Designing a nanobody against a phage head-tail connector protein from Bacillaceae

Target, the connector protein: MALVEDVATIGQIDKLKYAEYLSVMVPLLLEFAEDKCNNKFDGVDENGNLEPPTGVKVFIAESIKHNLSAQGITSRSMGSVSYSYDTDLPEKIVKHLKPYKKLRW
Starting nanobody, the binder: QVQLQESGGGLVQAGGSLRLSCAASGTISRIFVMGWYRQAPGKERELVASIASNGGTNYADSVKGRFTISRDNAKNTVYLQMNSLKPEDTAVYYCAVFLLERGPPVSLYLYWGQGTQVTVSS

Modelled complex:
Amino acid sequence: MALVEDVATIGQIDKLKYAEYLSVMVPLLLEFAEDKCNNKFDGVDENGNLEPPTGVKVFIAESIKHNLSAQGITSRSMGSVSYSYDTDLPEKIVKHLKPYKKLRW
Amino acid sequence: QVQLQESGGGLVQAGGSLRLSCAASGTISRIFVMGWYRQAPGKERELVASIASNGGTNYADSVKGRFTISRDNAKNTVYLQMNSLKPEDTAVYYCAVFLLERGPPVSLYLYWGQGTQVTVSS
């Protein structure tokens, strides 16, 4: 399954209602997880779809749920819309990344 | 700041194929996600497909297996290959891009193209 579908399932997120939001936030939070872990999550399944570790998927799903409770989503034809993303996440969410952190030397 | 040029729409018979293209110009160094949306008369605009800078894709259920999104980062161009077209695929197709500005806070800006008509006759 595609990563967006996995994340939506894990987080019980309505993928039809939030399709636009998921299309940008899933890859963004994957990059955040890679930076936080000093790691790369570029593994793929047998169909070539991105398949990061389950704990990384849980982190992404919980981060989206957390941020959805805090903001509305807007879009405009022929213009721009902005989203702000707060990277100060609760420890209960960030803890899912602990097994995947690599040491910096 | 971003200009989008769509092409490839038109009239096609059911079962046929079309390839849509969308080239981005202007302030393009921060393009993060590119995608296609469509709007049929009397309906809301819906996601068709999107592709992130790392190659990750997302498809609407109604087009999976028939449509393929791809991007050429060197040309800042996104493509939608539409195969096995059905009359219900008839819509105006819009290119969209999200620009990412990294900083506190992280900001995303959405830009839309003007749209290209796709008409699938039975």

Nothing here was measured in a laboratory: the structures and the effects on binding are all a model's predictions.

Counting residues straight along the binder's chain, R102 sits in CDR3, the third binding loop, where its positive charge forms a salt bridge with the target's E31. What happens if R102Q keeps a polar side chain but removes the charge? Predicted affinity is lower, so R102 stays. The model no longer places residue 102 with confidence. A likely reason is that neutral glutamine cannot form a salt bridge with E31.

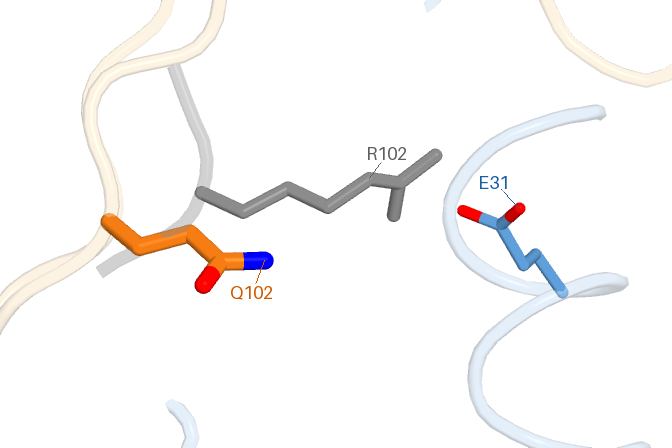
R102Q in close-up, with the old side chain gray, the new one orange and the target's E31 blue. Dashes in these pictures mark polar contacts in a single prediction; the text counts only contacts that most of the models share.

Now consider CDR2, where G56 lies near the target's L50 and makes almost no contact with it. What would a large aromatic ring do here, in the mutation G56F? Predicted affinity is higher, and F56 joins the running best. The ring now rests against the target's L3, V4, P27 and L50, and V106 picks up contact with Y85. Glycine has no side chain to offer this greasy patch, which probably explains the gain.

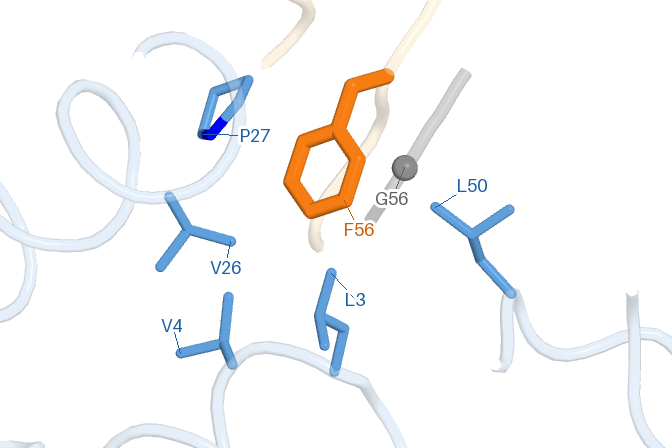
G56F beside the target's L3, V4, V26, P27 and L50.

At the far end of CDR3, L110 touches the target's V81 with its side chain and pairs with it backbone to backbone. How much of that survives L110G? The mutant is less likely to bind, by the model, and L110 is kept. G110 only grazes V81, S82 and Y83, and the whole binder shifts: F32 leaves the target's P27 and L28, while R30 finds a salt bridge with D35. Losing the leucine's bulk may be what loosens this end.

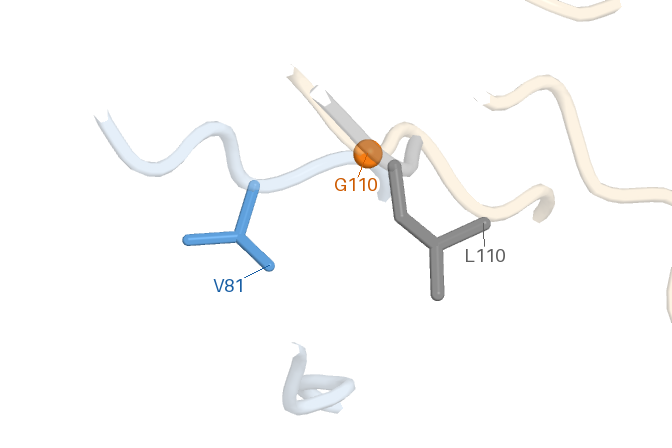
L110G beside the target's V81, with the old binder laid onto the new pose.

V33, in CDR1, sits against the target's V24. Does the slightly larger side chain of V33L fit as well? Predicted affinity is lower, and the running best keeps V33. L33 still touches V24, and L108 gains contact with L28, but F98 loses its contact with E20. Perhaps the extra size disturbs the neighbors, though the contacts give only a weak hint of this.

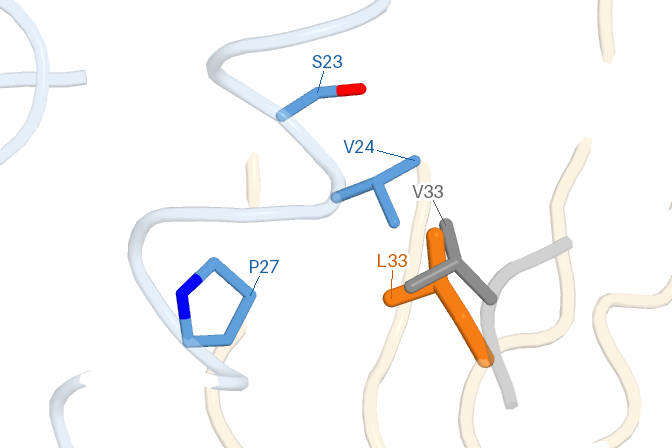
V33L beside the target's S23, V24 and P27.

If glycine is one extreme at position 110, what about the other, L110F, which swaps leucine for a bulky ring? Recall that L110 both packs against V81 and pairs with its backbone. The mutant is less likely to bind, by the model, so leucine remains. Yet F110 keeps both of those contacts, so the contacts do not explain the drop. The ring's size may simply suit the spot less well.

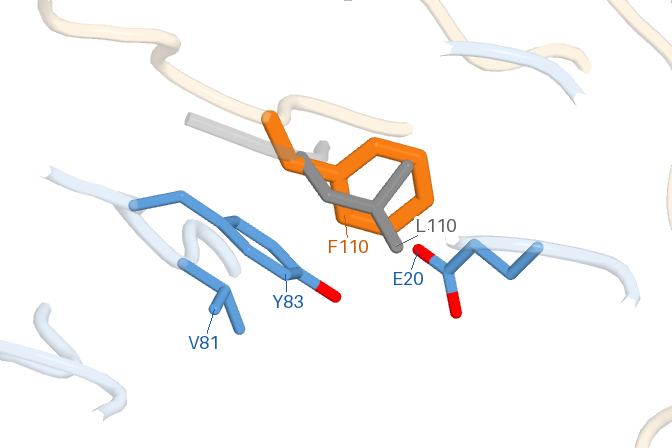
L110F beside the target's E20, V81 and Y83.

A52, in CDR2, is a small residue resting on the target's P27. Would a longer greasy side chain, A52L, cover that proline better? Predicted affinity is far lower, and A52 stays. The model finds no placement for L52 that it trusts. Alanine and leucine are both greasy, so size is the likelier culprit: there may be no room for more than a small side chain.

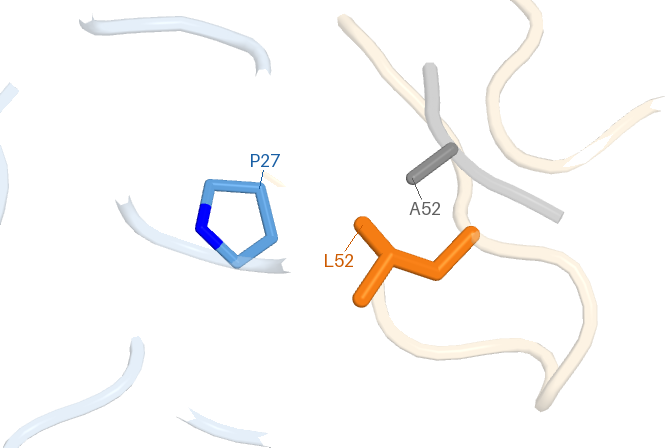
A52L beside the target's P27.

Back in CDR3, V106 lies on the target's Y85 and also pairs with it backbone to backbone. What does one more carbon bring, in V106I? Predicted affinity barely moves, so the mutation is not carried forward. I106 keeps both contacts with Y85 and adds one with T87. The two side chains are alike in shape and greasiness, which fits so small an effect.

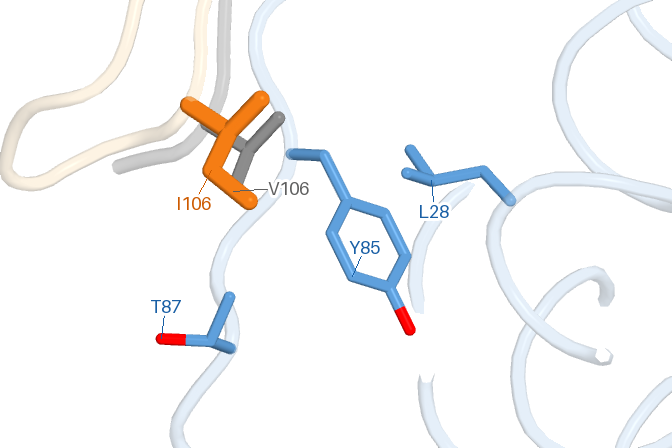
V106I beside the target's L28, Y85 and T87.

F32, in CDR1, reaches four target residues: V24, P27, L28 and E31. Can a flexible, greasy side chain stand in for its ring, as in F32M? The mutant is far less likely to bind, by the model, and F32 is retained. No reliable pose comes back for M32. Methionine is greasy too, so the loss may come from the missing aromatic ring.

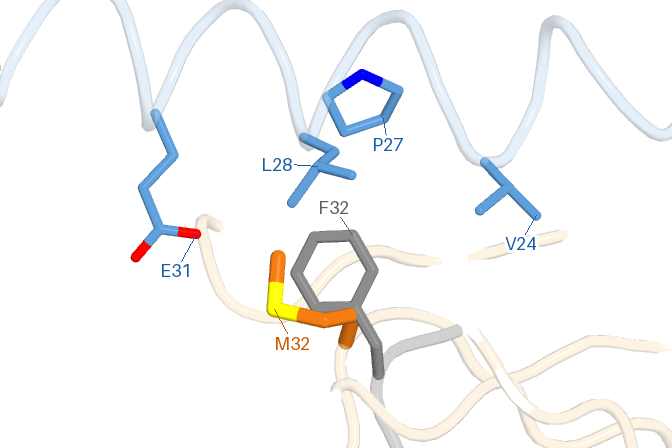
F32M beside the target's V24, P27, L28 and E31.

What if the same phenylalanine, with the same four neighbors, becomes a negative charge, F32E? Predicted affinity is again far lower, and the running best is unchanged. The model cannot settle on where E32 goes. Here a charge would replace a greasy ring beside V24, P27 and L28, and would also sit near the target's own negative E31, so a poor match is to be expected.

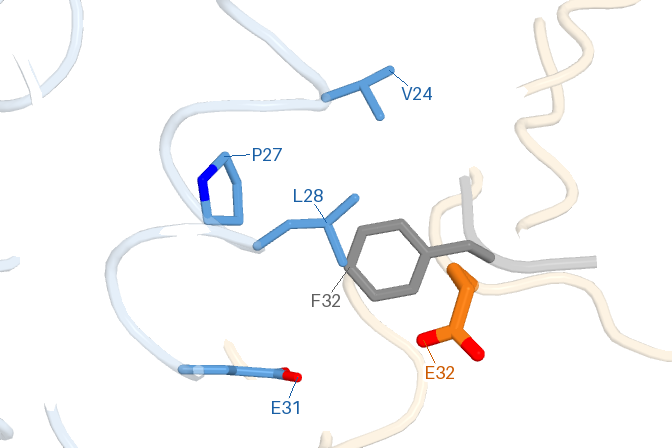
F32E beside the target's V24, P27, L28 and E31.

And leucine, a compact greasy residue, in F32L? The neighbors to satisfy are still V24, P27, L28 and E31. This mutant, too, is far less likely to bind, by the model, and F32 holds its place. L32 gets no confident position. Leucine is greasy but smaller than phenylalanine and has no ring, which again points, as an inference, to the aromatic side chain.

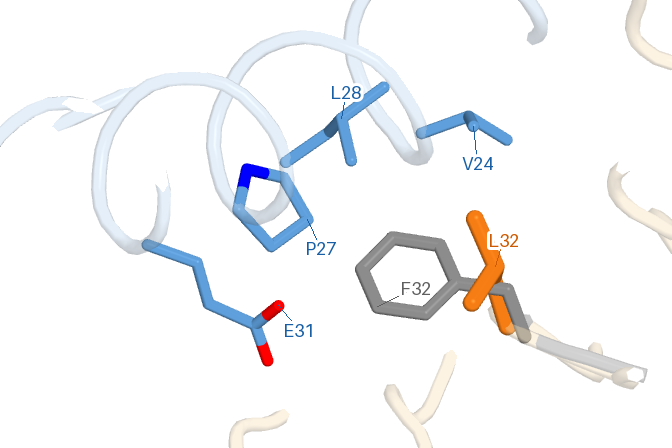
F32L beside the target's V24, P27, L28 and E31, with the variant laid onto the earlier design's pose.

F98, in CDR3, touches the target's E20, V24 and Y83. Does a still larger aromatic residue fit there, in F98W? Predicted affinity is higher, and W98 joins F56 in the running best. W98 meets the same three residues. Elsewhere, R30 gains a salt bridge with E31, while L108 lets go of Y83's side chain. Tryptophan's broader ring may cover this patch more fully, and the new salt bridge may help as well.

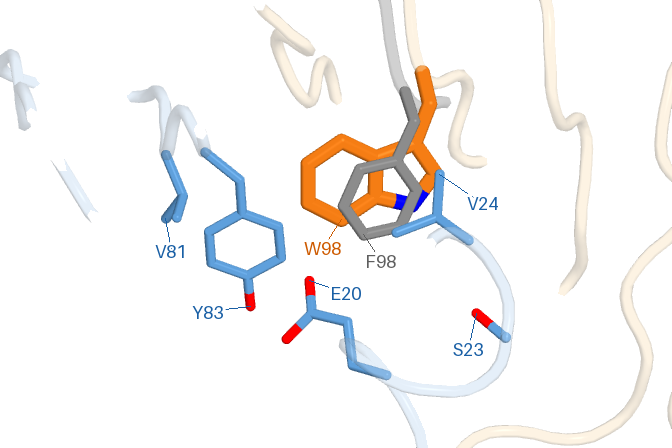
F98W beside the target's E20, S23, V24, V81 and Y83.

With W98 in place, F32 now touches P27, L28 and E31. Does F32M fare any differently in this new setting? It does not: predicted affinity is far lower, and F32 stays. Once more the model gives no dependable pose for M32. The tryptophan does not make up for the ring lost at position 32, which is consistent with the earlier step.

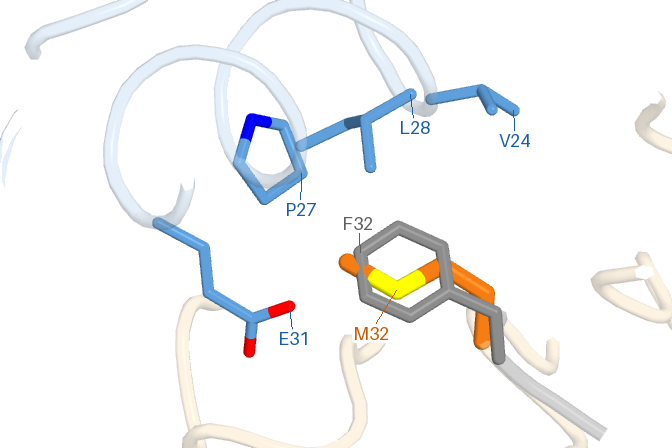
F32M, now alongside W98, beside the target's V24, P27, L28 and E31.

Y109, in CDR3, lies against the target's S82. Is its hydroxyl group needed, or will Y109F do? Predicted affinity is about the same, so tyrosine is kept. F109 still rests on S82, although F56 loses its contact with L50. The two rings differ only by that hydroxyl, and the model seems to give it little weight here.

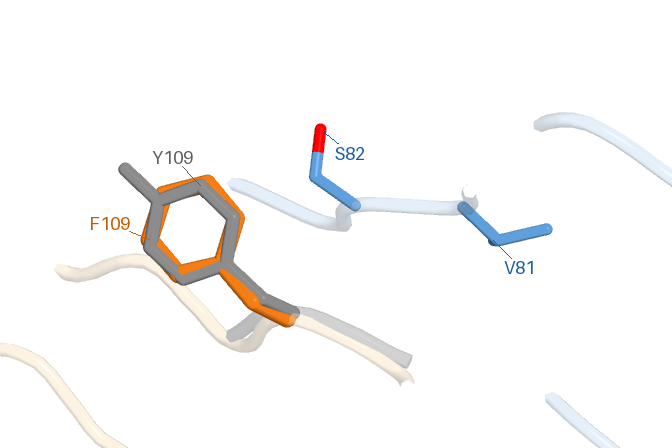
Y109F beside the target's V81 and S82.

S50, in CDR2, only brushes the target's S23. Would a bigger, greasier residue make more of the position, in S50L? The mutant is about as likely to bind as before, by the model, and S50 remains. L50 does settle on S23, and hydrogen bonds appear from Y37 to E20 and from N58 to S23, but F32 loses E31. Gains and loss may cancel, and a greasy side chain has little to gain from a polar serine.

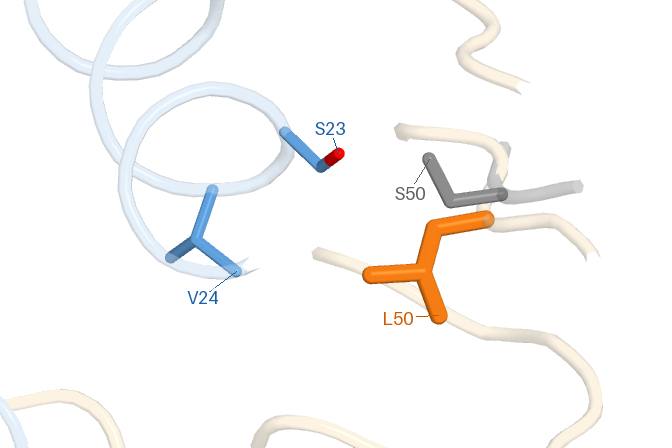
S50L beside the target's S23 and V24.

Nearby in CDR2, S53 comes close to the target's E31 without a firm contact. Does it matter, then, if S53G removes its side chain? Predicted affinity is far lower, and S53 stays. G53's backbone does form a hydrogen bond to E31, but the binder shifts: R30 loses its salt bridge with E31, and F32 leaves P27 and L28, while I31 moves onto the target's E31, F32 and D35. Glycine's extra flexibility may allow the shift.

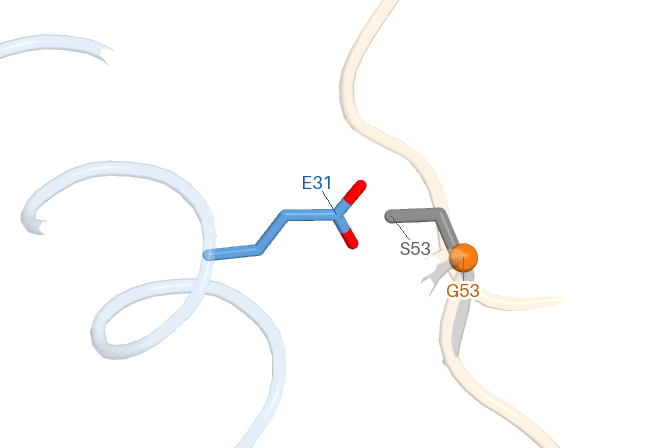
S53G beside the target's E31, with the old binder laid onto the new pose.

F56, the ring brought in earlier, now touches L3, V4, V26, P27 and L50. Is that much bulk best, or does the smaller, still greasy F56V do better? Predicted affinity is far higher, and V56 replaces F56 in the running best. V56 itself touches only P27, and F32 gives up E31. In exchange, the side chains of N54 and N58 form hydrogen bonds to the backbone of P27 and A19, and Y37 forms one to E20. A smaller side chain may leave room for these polar contacts.

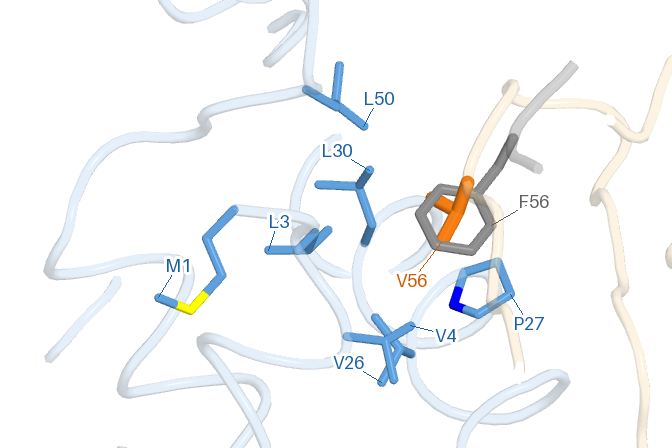
F56V beside the target's M1, L3, V4, V26, P27, L30 and L50.

With V56 present, Y109 touches S77 as well as S82. Does Y109F matter more now? Predicted affinity again holds steady, and Y109 is kept. F109 retains S82 but drops S77, and Y37 loses its hydrogen bond to E20. Those losses would suggest some harm, yet the model sees none, and the contacts do not say why.

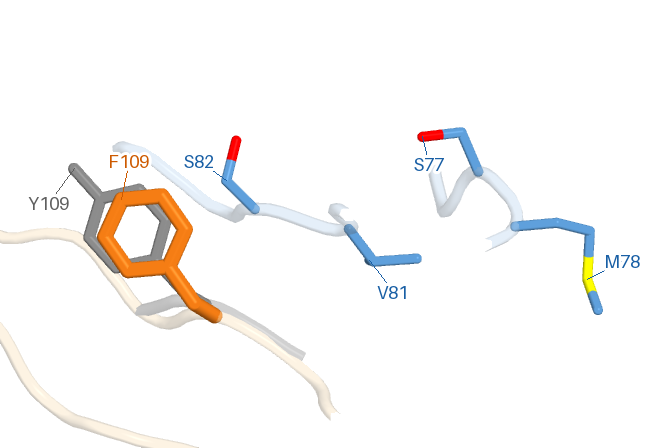
Y109F, now alongside V56, beside the target's S77, M78, V81 and S82.

So which design comes out on top? It is the running best with V56 and W98, two changes from the start, and its predicted affinity is far higher than the starting design's.

Best design: QVQLQESGGGLVQAGGSLRLSCAASGTISRIFVMGWYRQAPGKERELVASIASNGVTNYADSVKGRFTISRDNAKNTVYLQMNSLKPEDTAVYYCAVWLLERGPPVSLYLYWGQGTQVTVSS

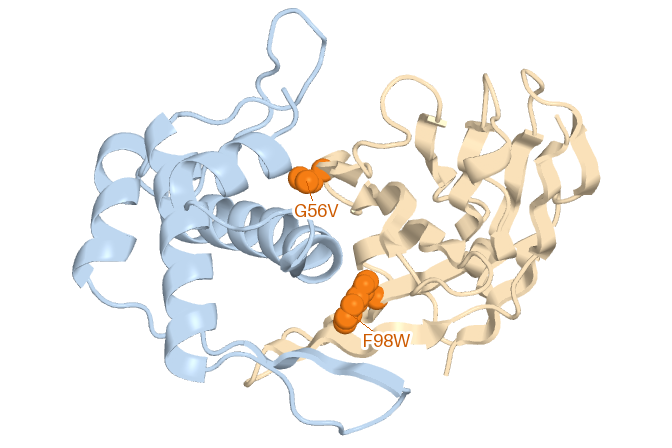
The whole final complex, target pale blue and binder pale orange, with the side chains that differ from the start as orange spheres.

What, then, does this target want from a binder? The predictions favor an aromatic ring at position 32, over P27 and L28; leucine, methionine and glutamate all fail there. They favor a broad aromatic at 98, against E20, V24 and Y83, with tryptophan ahead of phenylalanine. At 56, beside P27, they favor a greasy side chain of middling size: phenylalanine improves on glycine, and valine improves on phenylalanine.

Small residues suit 52 and 53, but not too small: leucine is too much at 52, and glycine too little at 53. Valine is preferred to leucine at 33, and leucine to both glycine and phenylalanine at 110. A positive charge at 102 answers E31, where neutral glutamine does worse. Positions 50, 106 and 109 tolerate the changes tried. The salt bridges from D61 to K15 and from K64 to E5 are present in the final model, but no step tests them.

What to avoid, on these predictions, is a negative charge or a lost ring at 32, extra bulk at 52, and glycine at 53 or 110, where the whole binder shifts. Counting contacts is not enough, either: V56 touches fewer residues than F56, yet is predicted to bind far better.